# Varying an antibody Fv against a Methylophilus glyoxalase

The target is a glyoxalase from an unclassified Methylophilus, possibly one domain of it: MPAVLTTIIIYARNIHKTVAFYSHYFGFETTGAITEGLVELKASQGGINILVHQAAKSVKLGQAGVKLSFDVEDIAAFVLAAQAQGLAFGTIHQAYGYQFANTKDPDNNSISISSRAFRNNSTV

The starting binder is an antibody Fv: VH: QVQLVQSGAEVKKPGSSVKVSCKASGGYFFIYFTSWVRQAPGQGLEWMGGILAFLDLTNYAQKFQGRVTITADESTSTAYMELSSLRSEDTAVYYCARDPGRGGRFSLPFDVWGQGTLVTVSS VL: AIRMTQSPSSVSASVGDRVTITCRASQGIFNFLAWYQQKPGRAPKLLISTGGTKQSGVPSRFSGGGSGRGFTLTISSLQLEDFATYYCQQTFSLPYTFGQGTKVEIK

The site comprises two helical stretches of the target, roughly H16–F26 and A77–Q85, and their neighbouring loops. At the outset, the heavy chain covers the first helix and the loop after it, the light chain lies along the second, and heavy-chain F106 reaches both. Numbering is sequential along each chain and follows no antibody convention.

Every binding verdict comes from a predicted interface, so structures and outcomes alike are computed rather than measured. Each design is built on the reference, meaning the best design so far, which is initially the starting Fv.

## 1. Heavy-chain L57T

Heavy-chain L57, in CDR-H2, only grazes target H24, Y25, Q85 and G86. In the L57T variant, predicted recognition of the target is far poorer, and the reference stands.

The model cannot place this variant reliably, so there are no new contacts to read. Threonine is shorter, more polar and β-branched, which might disturb the loop, but the leucine's faint contacts do not explain so large a loss.

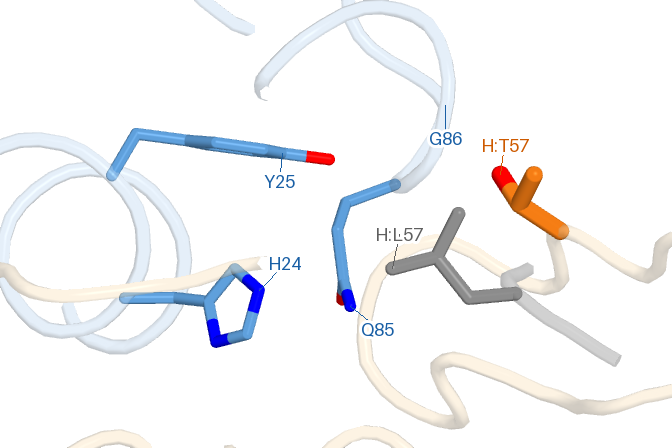
Heavy-chain L57T, with the old side chain in gray, the new one in orange, and target H24, Y25, Q85 and G86 in blue. Only one of the repeated predictions is pictured each time, with dashes for its possible hydrogen bonds; the discussion ignores those that don't recur across predictions.

## 2. Heavy-chain F106L

Heavy-chain F106, in CDR-H3, bridges the helices, resting against target H24, Y25, F78, A81, A82 and Q85. The takeaway for F106L is that predicted binding holds about steady, and the reference is unchanged.

Leucine keeps target Y25, F78, A81 and A82 while letting go of H24 and Q85. The hydrophobic middle of this patch seems to be what counts, and an aliphatic side chain can cover it.

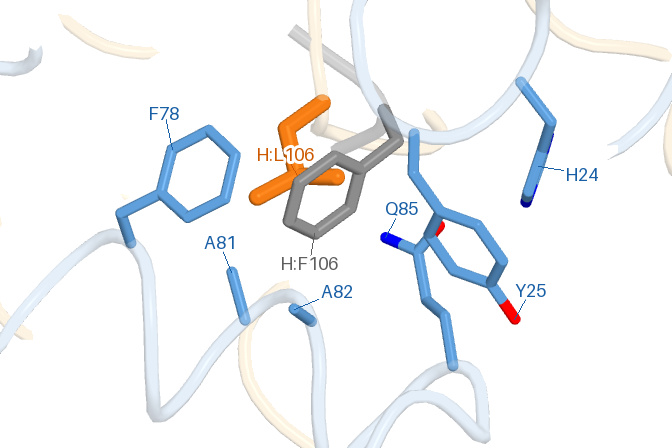
Heavy-chain F106L among target H24, Y25, F78, A81, A82 and Q85.

## 3. Light-chain F30W

Light-chain F30, in CDR-L1, lies on target A77 and L80. Given F30W, the binder will likely bind much as before, so the replacement is not kept.

Tryptophan retains both contacts and adds a hydrogen bond to target D74, while heavy-chain I31 settles against target A20. An exposed hydrogen bond competes with water, which may be why it brings no clear gain.

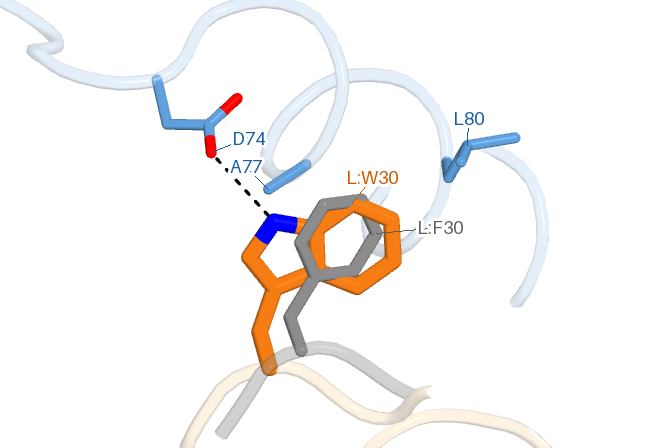
Light-chain F30W beside target D74, A77 and L80.

## 4. Heavy-chain L55F

Heavy-chain L55, in CDR-H2, nestles among target A20, F21, H24 and Y25. The computed consequence of L55F is greatly weakened binding, and leucine stays.

No dependable binding arrangement emerges. Since both residues are hydrophobic, shape is the likelier problem: a rigid ring may not fit where leucine sits between successive turns of the helix.

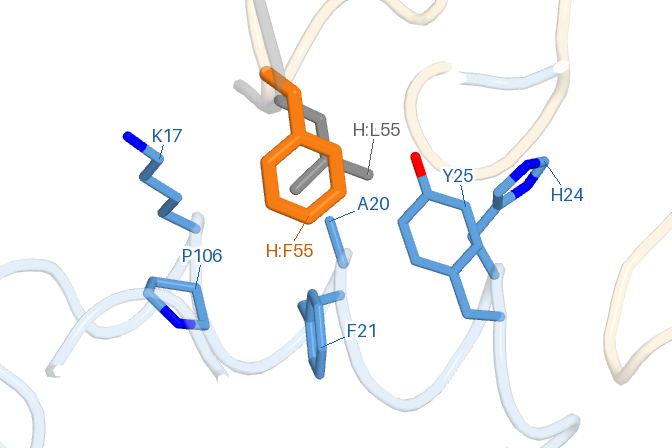
Heavy-chain L55F with target residues including A20, F21, H24 and Y25.

## 5. Heavy-chain T34I and light-chain F30L

Heavy-chain T34, in CDR-H1, has no consistent target contact, whereas light-chain F30 covers target A77 and L80. Together, T34I and F30L render the binder less potent in the prediction, and neither is retained.

Neither new side chain holds on to the target. Light-chain F92 also loses target A81, although heavy-chain I31 gains target A20. Thinner coverage of the second helix is a plausible cause, but an internal effect of T34I cannot be excluded.

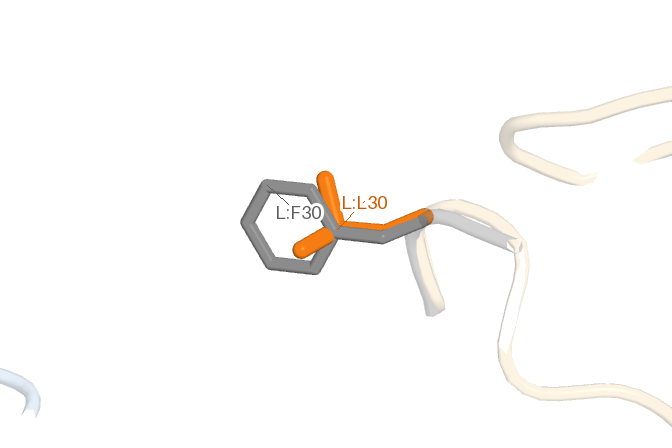
Light-chain F30L, with the old binder overlaid on the new pose and no target residue near enough to draw.

## 6. Light-chain T91Q and F92W

In CDR-L3, light-chain T91 brushes target Q85, and light-chain F92 sits against target L80 and A81. With T91Q and F92W, modelled recognition is essentially intact, and the reference remains.

The glutamine finds no lasting partner on the target, and the tryptophan shifts to target A77. Light-chain F30, F32 and L94 lose target L80, A81 and Q85, respectively. The contacts do not explain why these losses cost so little.

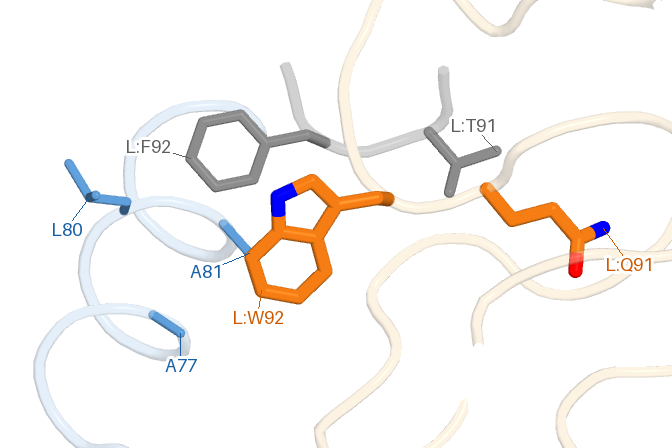
Light-chain T91Q and F92W near target A77, L80 and A81.

## 7. Heavy-chain L52F

Heavy-chain L52, in CDR-H2, leans on target H24. For L52F, the prediction is that binding deteriorates, so the replacement is dropped.

Phenylalanine keeps target H24 and also reaches A20. Touching more does not guarantee a better fit, and the ring may crowd its neighbours where CDR-H2 meets the helix.

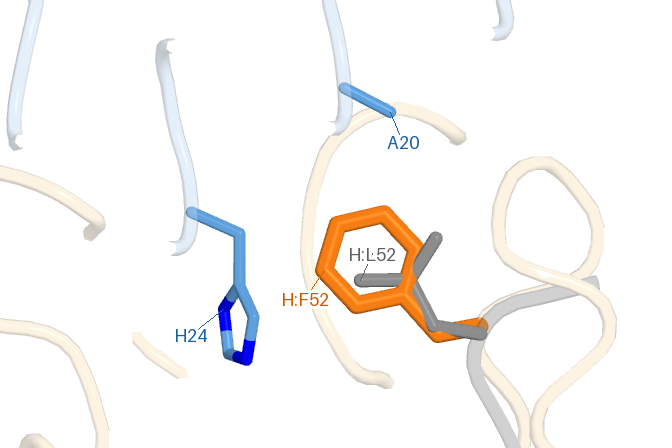
Heavy-chain L52F against target A20 and H24.

## 8. Heavy-chain R105P and F106L

Heavy-chain R105 makes no persistent target contact, while its CDR-H3 neighbour F106 spans both helices. Given R105P and F106L, the binder is expected to bind better, and this design becomes the reference.

The proline lightly touches target H24 and Y25, and the leucine rests on target F78 and A81. Because F106L alone is about neutral in design 2, the gain points to R105P, at least alongside leucine. Proline restricts the backbone and may hold the loop in a shape suited to the site.

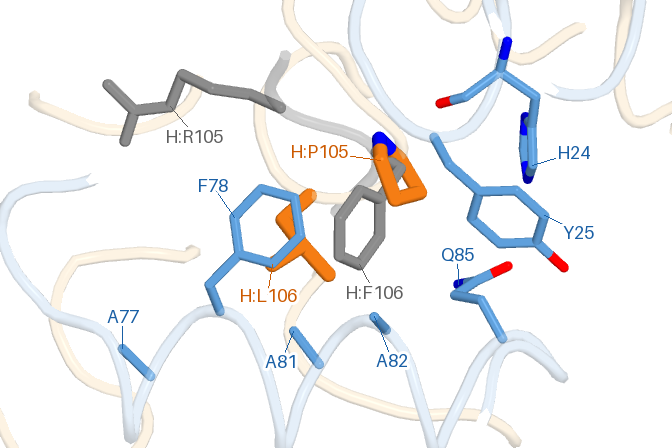
Heavy-chain R105P and F106L with target residues including H24, Y25, F78 and A81.

## 9. Heavy-chain F30Y and F33D

In the new reference's CDR-H1, heavy-chain F30 contacts target H16 and V19, and heavy-chain F33 lies against target H24. The predicted consequence of F30Y with F33D is weakened binding, and both are set aside.

Tyrosine keeps the old contacts and adds target G32, including a hydrogen bond to its backbone. Heavy-chain I31 and P105 gain packing too, but the aspartate only skims target H24 and Q85. Trading a ring for a charge there may outweigh the gains, though neither replacement is tested alone.

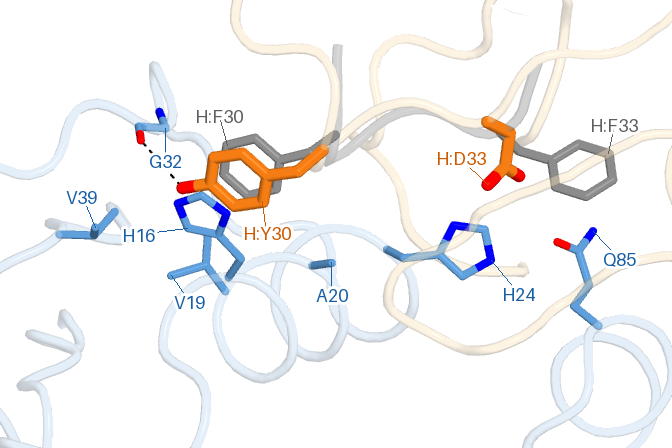
Heavy-chain F30Y and F33D with target residues including H16, V19, H24, G32 and Q85.

## 10. Heavy-chain F54A

Heavy-chain F54, in CDR-H2, presses on target H16 at the start of the first helix. F54A renders the binder far more potent in the model, and this design becomes the reference.

Alanine makes only glancing contact with target H16, K17 and A20. Heavy-chain Y28 and I31 now meet target H16, and heavy-chain P105 reaches target F78. Meanwhile, heavy-chain L55 loses target H24, and light-chain Y96 loses its hydrogen bond to target Q85. Removing the ring probably lets the surrounding loops seat more comfortably.

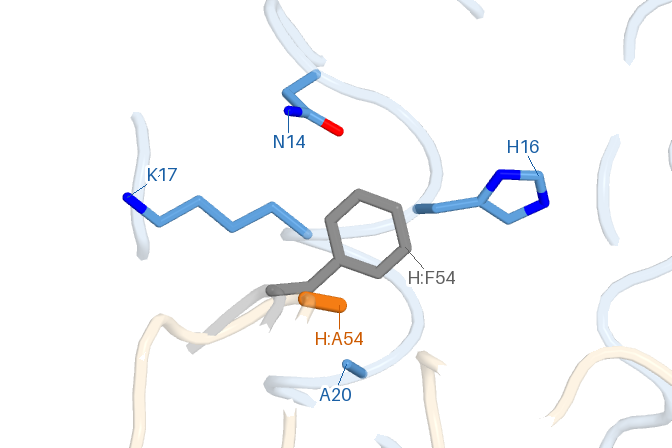
Heavy-chain F54A near target N14, H16, K17 and A20.

## 11. Heavy-chain I31V and G104K

Heavy-chain I31, in CDR-H1, now sits on target H16 and A20, and heavy-chain G104, in CDR-H3, grazes target H24, G27 and Q45. In the variant with I31V and G104K, computed recognition is poorer, and the reference holds.

Valine contacts target V19 and A20, while lysine just brushes target G27. Heavy-chain L108 loses target Q85, and light-chain F30 and F32 lose target D74 and A77, respectively. Either the shorter side chain or the loss of glycine's flexibility could be responsible.

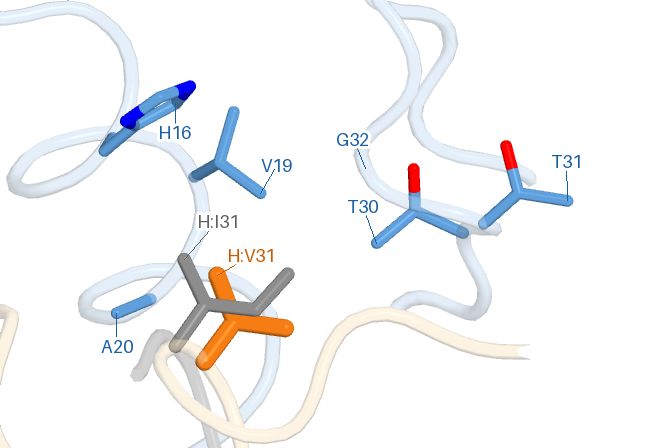
Heavy-chain I31V in the paired design, with target H16, V19, A20 and T30–G32.

## 12. Heavy-chain I31V

Here heavy-chain I31, which contacts target H16 and A20, is replaced on its own. The takeaway for I31V is that predicted binding deteriorates, so isoleucine stays.

Valine holds only target V19. Among other shifts, heavy-chain L106 loses its backbone hydrogen bond with target H24, while heavy-chain E74 gains a hydrogen bond to target H16. Isoleucine's extra carbon appears to help position the Fv. I31V is thus enough to cause a loss, leaving the effect of heavy-chain G104K unresolved.

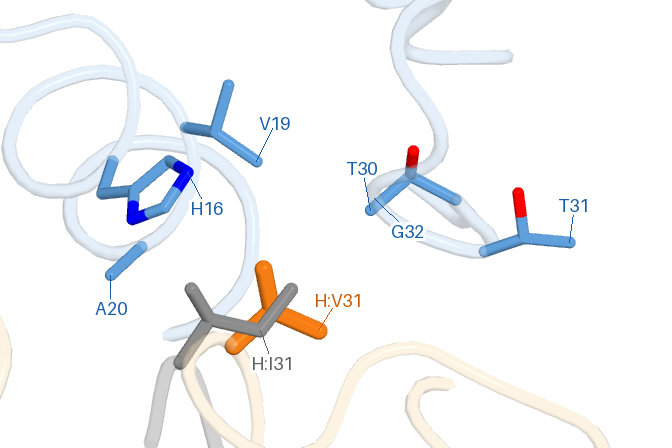
Heavy-chain I31V alone, with target H16, V19, A20 and T30–G32.

## 13. Heavy-chain G101S

Heavy-chain G101, in CDR-H3, skims the target loop at F28, E29 and T30. Given G101S, the binder is expected to bind worse, and glycine is retained.

Serine makes the same faint contacts, but things shift around target Q85. Heavy-chain L57 and L108 stop packing against it, while heavy-chain S107 and the backbone of light-chain F92 form hydrogen bonds to it. Glycine may permit a loop conformation that serine disfavors, with effects felt across the interface.

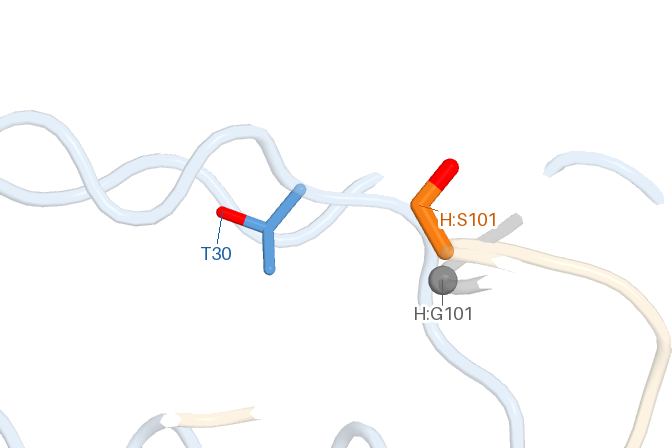
Heavy-chain G101S beside target T30.

## 14. Heavy-chain G101S and light-chain F30L

Heavy-chain G101 lies lightly along target F28–T30, and light-chain F30 covers target D74, A77 and L80. The modelled consequence of G101S with F30L is weakened binding, and neither is carried forward.

Serine again only grazes the loop, and leucine keeps just target A77. Heavy-chain Y28 loses target H16 and light-chain F32 loses target A77, though heavy-chain P105 gains target G27. Since G101S is unfavorable alone, the leucine's share is uncertain.

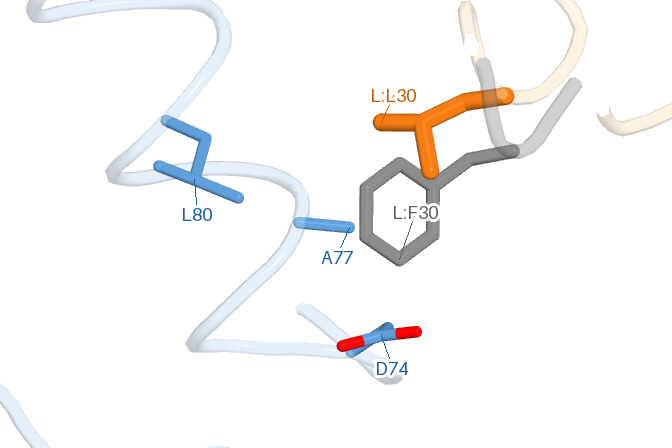
Light-chain F30L beside target D74, A77 and L80.

## The resulting Fv

The best overall is design 10, which carries heavy-chain F54A, R105P and F106L. Its interface is confidently modelled, and it is predicted to bind far better than the starting Fv.

Its sequence is: VH: QVQLVQSGAEVKKPGSSVKVSCKASGGYFFIYFTSWVRQAPGQGLEWMGGILAALDLTNYAQKFQGRVTITADESTSTAYMELSSLRSEDTAVYYCARDPGRGGPLSLPFDVWGQGTLVTVSS VL: AIRMTQSPSSVSASVGDRVTITCRASQGIFNFLAWYQQKPGRAPKLLISTGGTKQSGVPSRFSGGGSGRGFTLTISSLQLEDFATYYCQQTFSLPYTFGQGTKVEIK

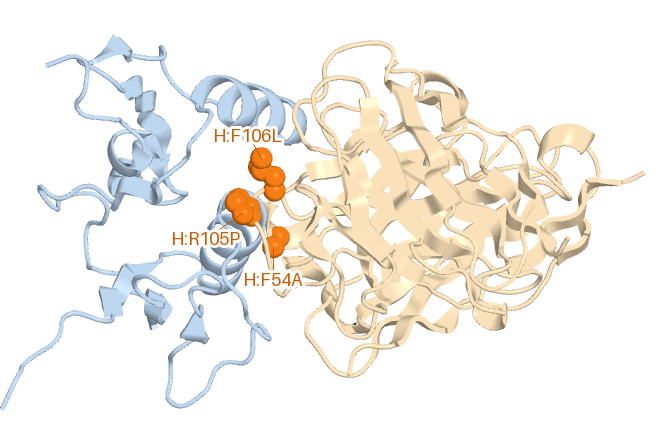
The whole final complex, with the target in pale blue, the binder in pale orange and the side chains that differ from the start as orange spheres.

## What this target wants from a binder

The predictions favor a largely hydrophobic surface, carefully sized to the two helices. Against the first, they prefer a small side chain at heavy-chain 54, leucines at heavy-chain 52 and 55, and isoleucine over valine at heavy-chain 31. Phenylalanine is the poorer choice at all three of those CDR-H2 positions. Nearby, heavy-chain 57 fares far better as leucine than as threonine.

Between the helices, they favor heavy-chain P105 followed by a hydrophobic residue, for which leucine suffices. Heavy-chain L106 covers target Y25, F78, A81 and A82, while the backbone at heavy-chain 106–107 hydrogen-bonds to the target backbone at H24–Y25. Heavy-chain 101 does better as glycine than as serine.

Light-chain F30, F32 and F92 cover the second helix. Tryptophan is tolerated at light-chain 30 and, alongside T91Q, at 92. Leucine at light-chain 30 and aspartate at heavy-chain 33 deserve caution, although each appears only in paired replacements. Above all, the predictions argue against adding CDR-H2 bulk against the first helix, or counting on an extra hydrogen bond to make up for lost packing.